Engineer: The target is a histone acetyltransferase.

Target sequence: MKSFLMDLYQIRPSQLYLDQEKIERLKGAFDPLNVRFNAPLPIKKNGGEAFLTDGHTRAFLYSEAKISVIPVYWDTDDLDMDLYQTCLEWCRKEQVIFIDDLKDRILPHEQFEKQWIERCARAVKGED

Starting minibinder: RLRGMTEKEAEDRAVAKARWIREHLRAQGVLSEAQVEEIVDQAIRRLAENFNVDYERVKALVNQ

The predicted pose of the binder on its target:
Amino acid sequence: MKSFLMDLYQIRPSQLYLDQEKIERLKGAFDPLNVRFNAPLPIKKNGGEAFLTDGHTRAFLYSEAKISVIPVYWDTDDLDMDLYQTCLEWCRKEQVIFIDDLKDRILPHEQFEKQWIERCARAVKGED
Amino acid sequence: RLRGMTEKEAEDRAVAKARWIREHLRAQGVLSEAQVEEIVDQAIRRLAENFNVDYERVKALVNQ
Repeated sequence: MKSFLMDLYQIRPSQLYLDQEKIERLKGAFDPLNVRFNAPLPIKKNGGEAFLTDGHTRAFLYSEAKISVIPVYWDTDDLDMDLYQTCLEWCRKEQVIFIDDLKDRILPHEQFEKQWIERCARAVKGED
Repeated sequence: RLRGMTEKEAEDRAVAKARWIREHLRAQGVLSEAQVEEIVDQAIRRLAENFNVDYERVKALVNQ
């Protein structure tokens, strides 16, 4: 059994921003009301708490549609956990605790690239 | 504004958020009241930790 249901308010985000371009694209391709048939979102555990490793835009669209019980699965990929720990700490410091906290953090695509993607890249390299 | 939140402001935000979550969960219409309250209690713990405010006080205010 790979997929199960979990409530969005039991899952921490690991991303400070959303890409406006991706939101607009997914509104045409992803139906948050089709819960039973949608692909599950990947989560991992950190200190006893679940967090999203990907799929923040879909999680946000679920929240906007007032859907909180969603399909998830335990992500077993070998991910850069030092980076995720850094991202989770950034979220904690900026009070991004639940997915709906991203509602005021939607950026135009170019700004999302500079403020999020490049930020994560710098953290991986240790800024040298 | 040049300073961070006061303890009272942080508490008020935590209480308001927990109440909002409760109403949001109820609006979905698929959770029992026991399930809603369990999730709300978990959310209160996370909010209290993140805002560095007292869990028992936030819980009391949310449940009044």

Analyst: All structures and binding outcomes here are computational estimates, and none has been measured.

Engineer: Describe the binding consequence of the binder's p.Glu49Arg variant.

Analyst: Decline, predicted to be large. Binder Glu49, on helix 2, only grazes target Arg12. With arginine there, no reliable bound structure emerges, and that one faint contact doesn't explain so large a drop.

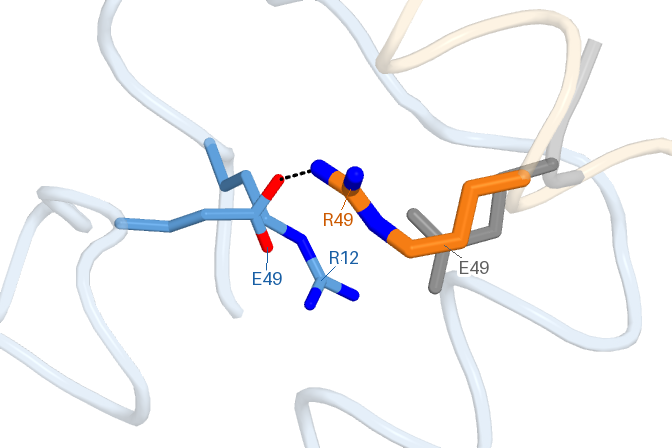
Binder p.Glu49Arg near target Arg12 and Glu49, with the old side chain gray, the new one orange and target residues blue. Here and below, any dashes link polar atoms that lie close in one sampled model; the description keeps to bonds found in a majority of the models.

Engineer: I'm thinking about p.Gln28Glu for the binder. Worth it?

Analyst: Probably, yes. A gain in binding is predicted, making this the baseline. On helix 1, Gln28 rests against target Ile67 and hydrogen-bonds to the side chain and backbone of Ser68. Glutamate keeps all that, adding packing against target Ser68 and a hydrogen bond to the Val69 backbone. Its two acceptor oxygens may suit this stretch well enough to offset the nearby negative charge of target Asp7.

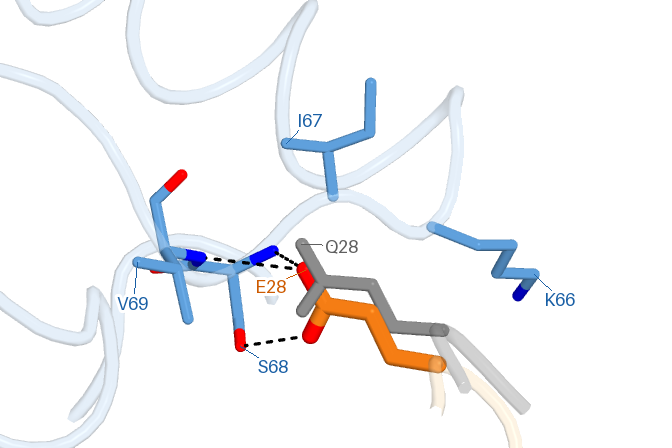
Binder p.Gln28Glu beside target Lys66, Ile67, Ser68 and Val69.

Engineer: True or false: p.Ile39Val with p.Phe51Tyr would outperform the baseline.

Analyst: True, it is predicted to bind better, and both mutations carry forward. These helix 2 positions keep their target partners: Asp7 and Gln10 for the smaller valine, Gln95 and Ile97 for tyrosine. Binder Leu2 now touches target Gln95 and binder Arg46 regains a hydrogen bond to the target's Gln10 backbone, while binder Lys17 loses its salt bridge to target Asp101. Neither mutation can be credited alone.

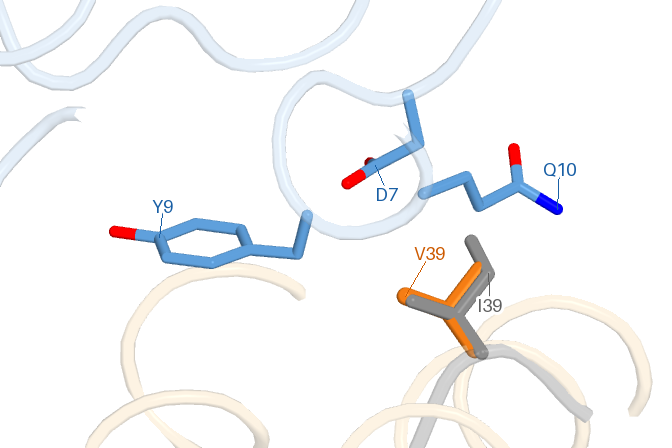
Binder p.Ile39Val with target Asp7, Tyr9 and Gln10.

Engineer: Is binding preserved, improved or reduced following p.Ile21Ala?

Analyst: Reduced, sharply, in the prediction, so the baseline stands. Ile21 on helix 1 sits against target Tyr9 and Phe98, whereas the alanine variant cannot be placed with confidence. A methyl group is probably too small to fill the hydrophobic space by those two rings.

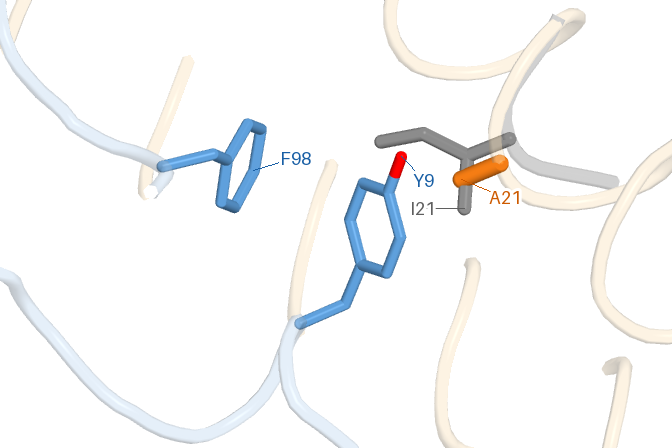
Binder p.Ile21Ala with target Tyr9 and Phe98.

Engineer: What do p.Arg46Lys and p.Glu49Tyr together do to affinity?

Analyst: They lower predicted affinity greatly, and neither is kept. Arg46 on helix 2 forms a salt bridge with target Glu49, hydrogen-bonds to the Gln10 backbone and lies against Arg12, Ile97 and Phe98. Lysine keeps the bridge but lacks the hydrogen bond, and packs only against target Gln10 and Phe98. The binder's new Tyr49 meets target Arg92, while binder Asn50 loses its hydrogen bonds to target Arg92 and Gln95. Either mutation could be responsible.

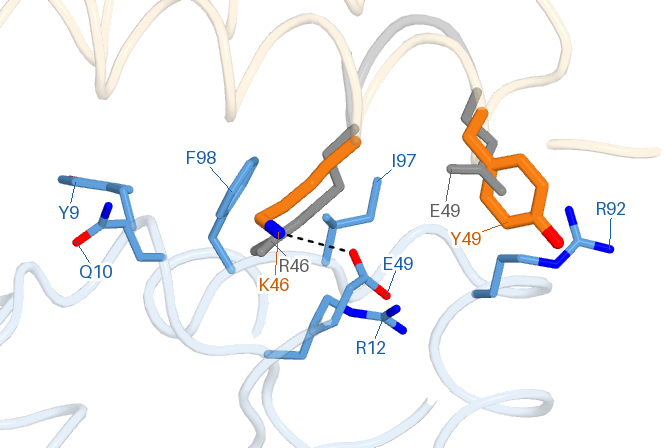
Binder p.Arg46Lys and p.Glu49Tyr amid target residues including Gln10, Arg12, Glu49, Arg92 and Phe98.

Engineer: Give me a verdict on the effect of p.Tyr51Gln.

Analyst: Decline, and a steep one is expected, so tyrosine stays. Its ring leans on target Gln95 and Ile97, and with glutamine there is no dependable binding arrangement. A flexible polar chain seems a poor substitute for that broad, rigid surface.

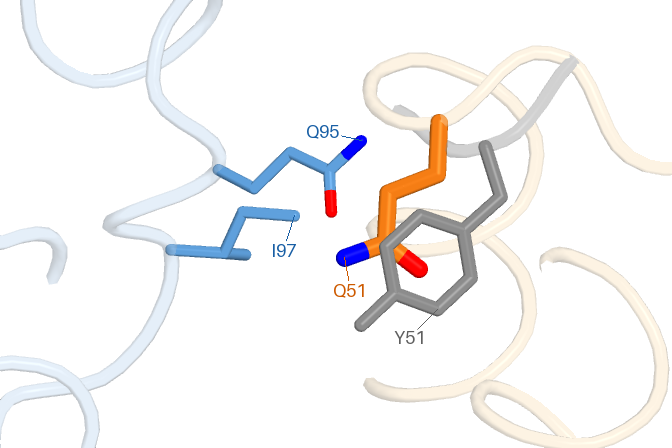
Binder p.Tyr51Gln with target Gln95 and Ile97.

Engineer: Would p.Arg13Tyr be worth making?

Analyst: Probably, yes. Binding is predicted to improve, and this becomes the baseline. Arg13 on helix 1 has no stable target contact, and tyrosine merely brushes target Asp101. Elsewhere, binder Arg46 gains a hydrogen bond to the backbone of target Ile97, while binder Tyr51 loses its packing against that residue. The benefit may be indirect, since the new ring's own contact hardly explains it.

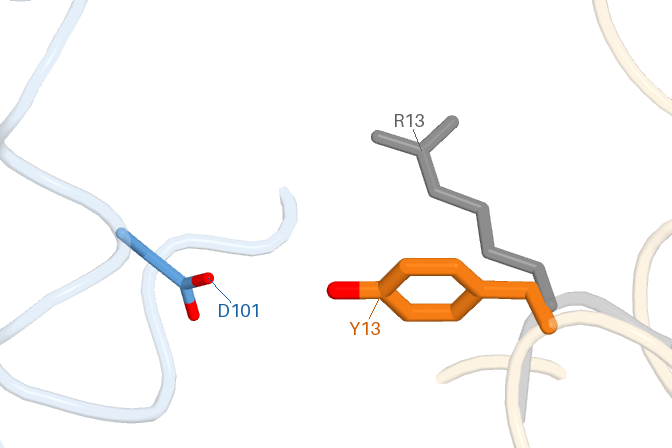
Binder p.Arg13Tyr near target Asp101.

Engineer: True or false: p.Arg46Ile would beat the baseline.

Analyst: False, it is predicted to bind far more weakly and is dropped. Isoleucine still touches target Arg12, but gives up the Glu49 salt bridge, the Ile97 backbone bond and the packing against Ile97 and Phe98. Binder Asn50 also loses hydrogen bonds to target Arg92 and Gln95. A short, branched hydrocarbon apparently cannot replace arginine's combination of reach, charge and hydrogen-bond donors.

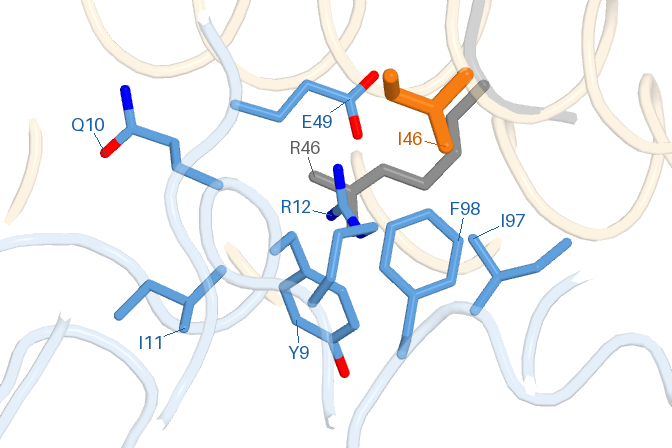
Binder p.Arg46Ile amid target residues including Arg12, Glu49, Ile97 and Phe98.

Engineer: If p.Arg46Ile comes with p.Asn52Glu, is binding preserved, improved or reduced?

Analyst: Reduced, by a wide computed margin, so neither carries forward. Ile46 again retains only the contact with target Arg12. Binder position 52, in a loop, makes no consistent target contact as either residue. Losing arginine is the likely cause, given its effect alone.

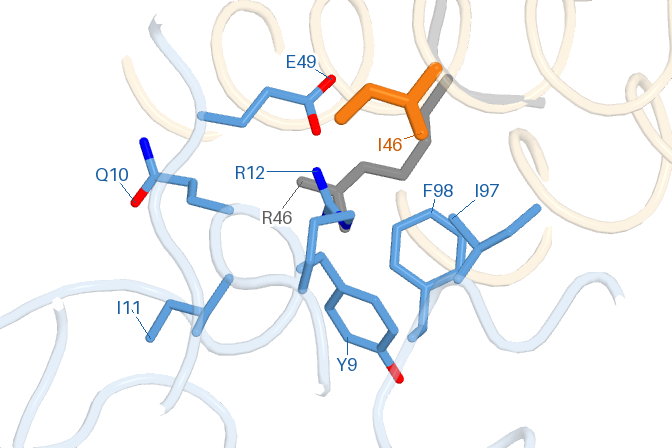
Binder p.Arg46Ile in this double variant, with target residues including Arg12, Glu49 and Phe98.

Engineer: What does p.Glu49Arg do to affinity on the present baseline?

Analyst: Nothing meaningful. Predicted affinity holds steady, and the baseline is unchanged. The binder trades a faint contact with target Arg12 for a salt bridge to the target's own Glu49, with no net benefit. The same mutation fares far worse in the starting design, so its effect appears to depend on the rest of the binder.

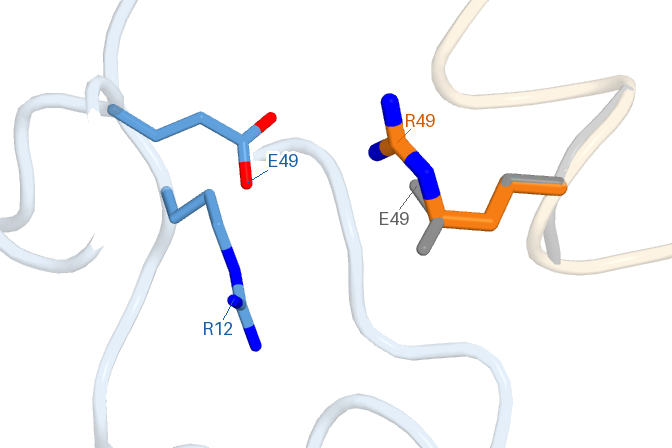
Binder p.Glu49Arg with target Arg12 and Glu49.

Engineer: What is the consequence of p.Asn52Glu alone?

Analyst: None is predicted, so Asn52 stays. Neither side chain engages the target steadily from this loop. That supports blaming p.Arg46Ile for the drop when the two are paired.

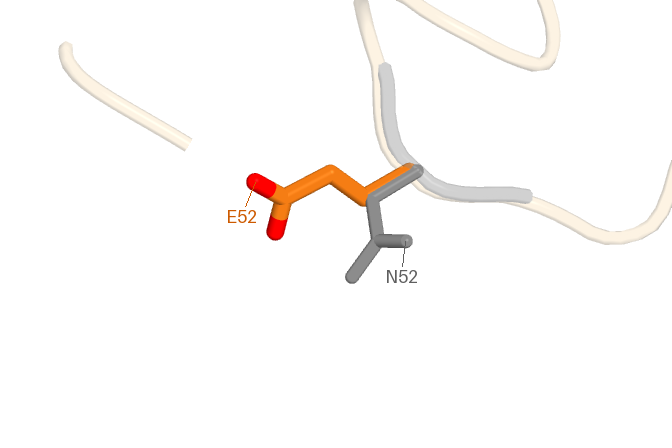
Binder p.Asn52Glu, with no target residue close enough to draw.

Engineer: I'm considering p.Tyr51Leu. Worth it?

Analyst: Probably not. Binding is predicted to fall a long way, so tyrosine remains. Leucine still contacts target Gln95, but neighbouring binder Asn50 loses a hydrogen bond to that residue. With both glutamine and leucine faring badly, the position seems to need an aromatic ring, and hydrophobicity alone looks insufficient.

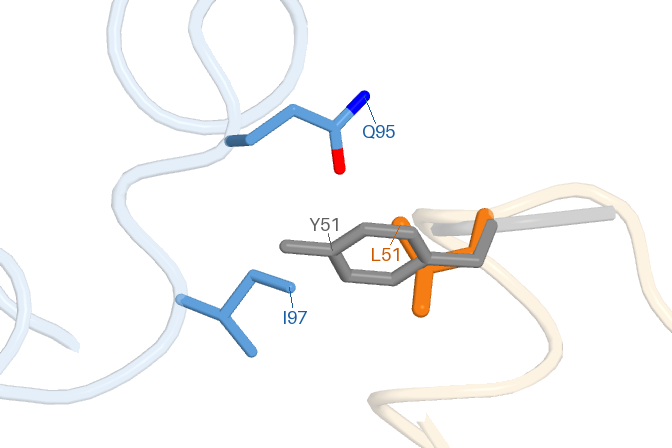
Binder p.Tyr51Leu with target Gln95 and Ile97.

Engineer: True or false: p.Asn50Thr would outperform the baseline.

Analyst: False, the two are expected to tie, and the baseline stays. Asn50 on helix 2 hydrogen-bonds to the target's Arg92 backbone and to Gln95, and rests against Ile97. Threonine loses those bonds but packs against all three residues, while binder Arg46 gains a bond to the target's Tyr9 backbone. The new contacts may compensate for the old.

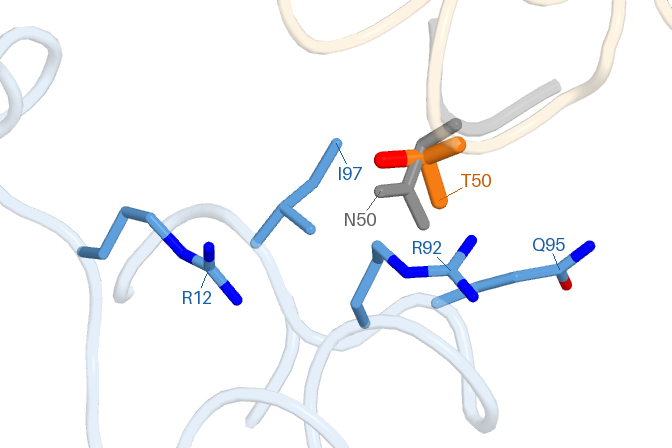
Binder p.Asn50Thr with target Arg12, Arg92, Gln95 and Ile97.

Engineer: Does p.His24Tyr leave binding preserved, improved or reduced?

Analyst: Preserved, as modelled, so it isn't adopted. His24 on helix 1 lies against target Tyr9 and Lys66. Tyrosine keeps both, reaches target Ile67 and Ser68, and hydrogen-bonds to the Ser63 and Ile67 backbones. Binder Glu49 also gains a salt bridge to target Arg92, but binder Trp20 loses its packing against target Tyr9, which may cancel the gains.

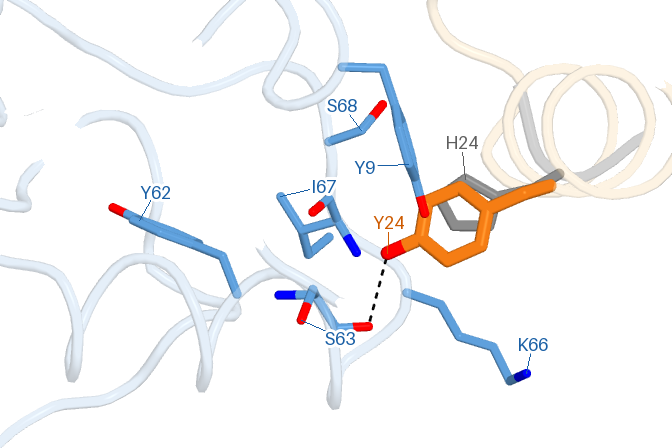
Binder p.His24Tyr amid target residues including Tyr9, Ser63, Lys66, Ile67 and Ser68.

Engineer: What does p.Arg46Ile plus p.Asn50Ala do to affinity?

Analyst: It lowers computed affinity substantially, and both are discarded. Ile46 touches target Arg12 and Phe98 but lacks arginine's salt bridge and backbone bond. Ala50 keeps the packing against target Ile97 without any of asparagine's hydrogen bonds. Since p.Arg46Ile is so damaging alone, alanine's share is unclear.

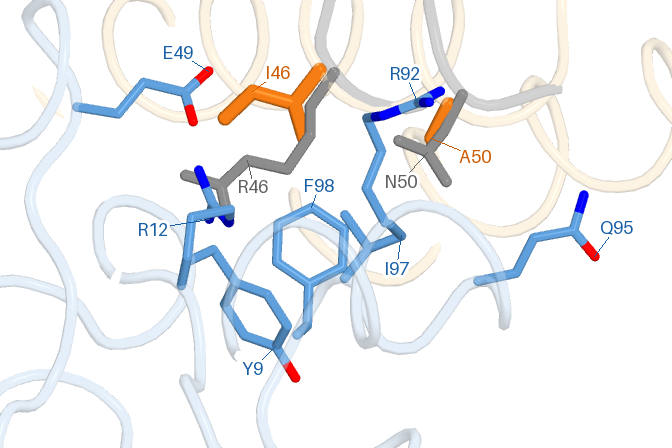
Binder p.Arg46Ile and p.Asn50Ala amid target residues including Arg12, Glu49, Arg92, Gln95, Ile97 and Phe98.

Engineer: A verdict on p.Arg3Lys combined with p.Arg46Ile?

Analyst: Decline, predicted to be severe, which leaves the baseline in place. Binder position 3, in a loop, has no lasting target contact either way. Ile46 here lies against target Gln10, Glu49 and Phe98, but cannot pair with the glutamate's charge. Binder Lys17 and Ala43 lose their packing against target Phe98, as does binder His24 against target Tyr9. The missing Arg46 is again the likeliest cause.

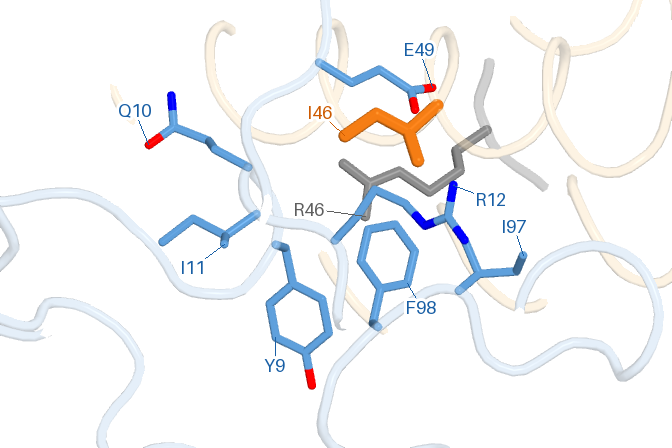
Binder p.Arg46Ile in this pairing, with target residues including Gln10, Glu49 and Phe98.

Engineer: Is p.Lys17Ile worth a try?

Analyst: Probably not. A large fall in binding is predicted, so lysine stays. From helix 1, it lies against target Phe98 and forms a salt bridge with Asp100. The isoleucine variant yields no trustworthy complex, plausibly because it offers hydrophobic surface without the reach or charge to pair with aspartate.

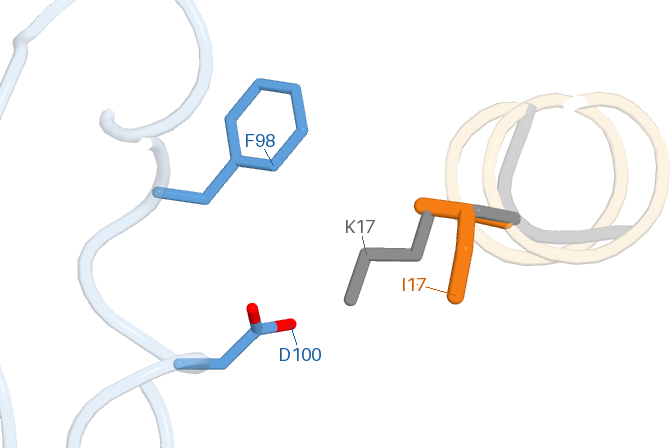
Binder p.Lys17Ile laid onto the baseline's pose, with target Phe98 and Asp100.

Engineer: Which design is best overall?

Analyst: The one carrying p.Arg13Tyr, p.Gln28Glu, p.Ile39Val and p.Phe51Tyr. It is predicted to bind far better than the start, with a confidently modelled interface.

Final sequence: RLRGMTEKEAEDYAVAKARWIREHLRAEGVLSEAQVEEVVDQAIRRLAENYNVDYERVKALVNQ

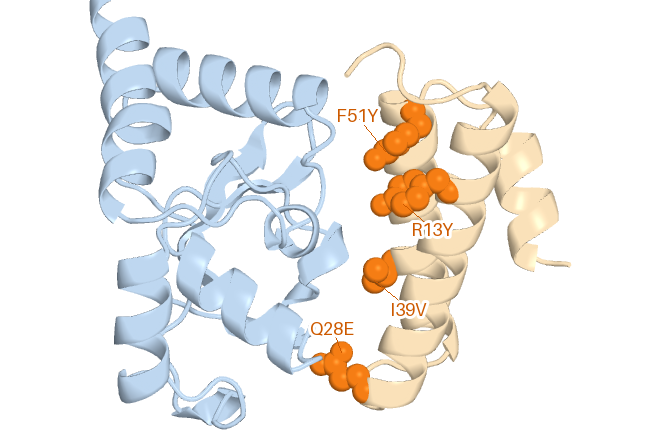
The whole final complex, with the target pale blue, the binder pale orange and side chains that differ from the start as orange spheres.

Engineer: So what does this target want from a binder?

Analyst: The predictions favor hydrophobic cover over target Tyr9 and Phe98, supplied by binder Ile21 and helped by Trp20, His24, Ala43 and Leu47. Around it they favor long, positive side chains that both pack and pair with an acid: binder Lys17 with target Asp100, and binder Arg46 with target Glu49. They also favor glutamate at binder position 28, bonding to target Ser68 and Val69, and an aromatic ring at 51 against target Gln95. Binder Tyr13 helps for unclear reasons, and Val39 is supported only alongside Tyr51.

There is latitude for tyrosine at binder position 24, threonine at 50 and glutamate at 52, while arginine at 49 depends on context. The predictions argue against shrinking Ile21 to alanine, replacing Lys17 or Arg46 with a short hydrophobic side chain, or removing the ring at 51.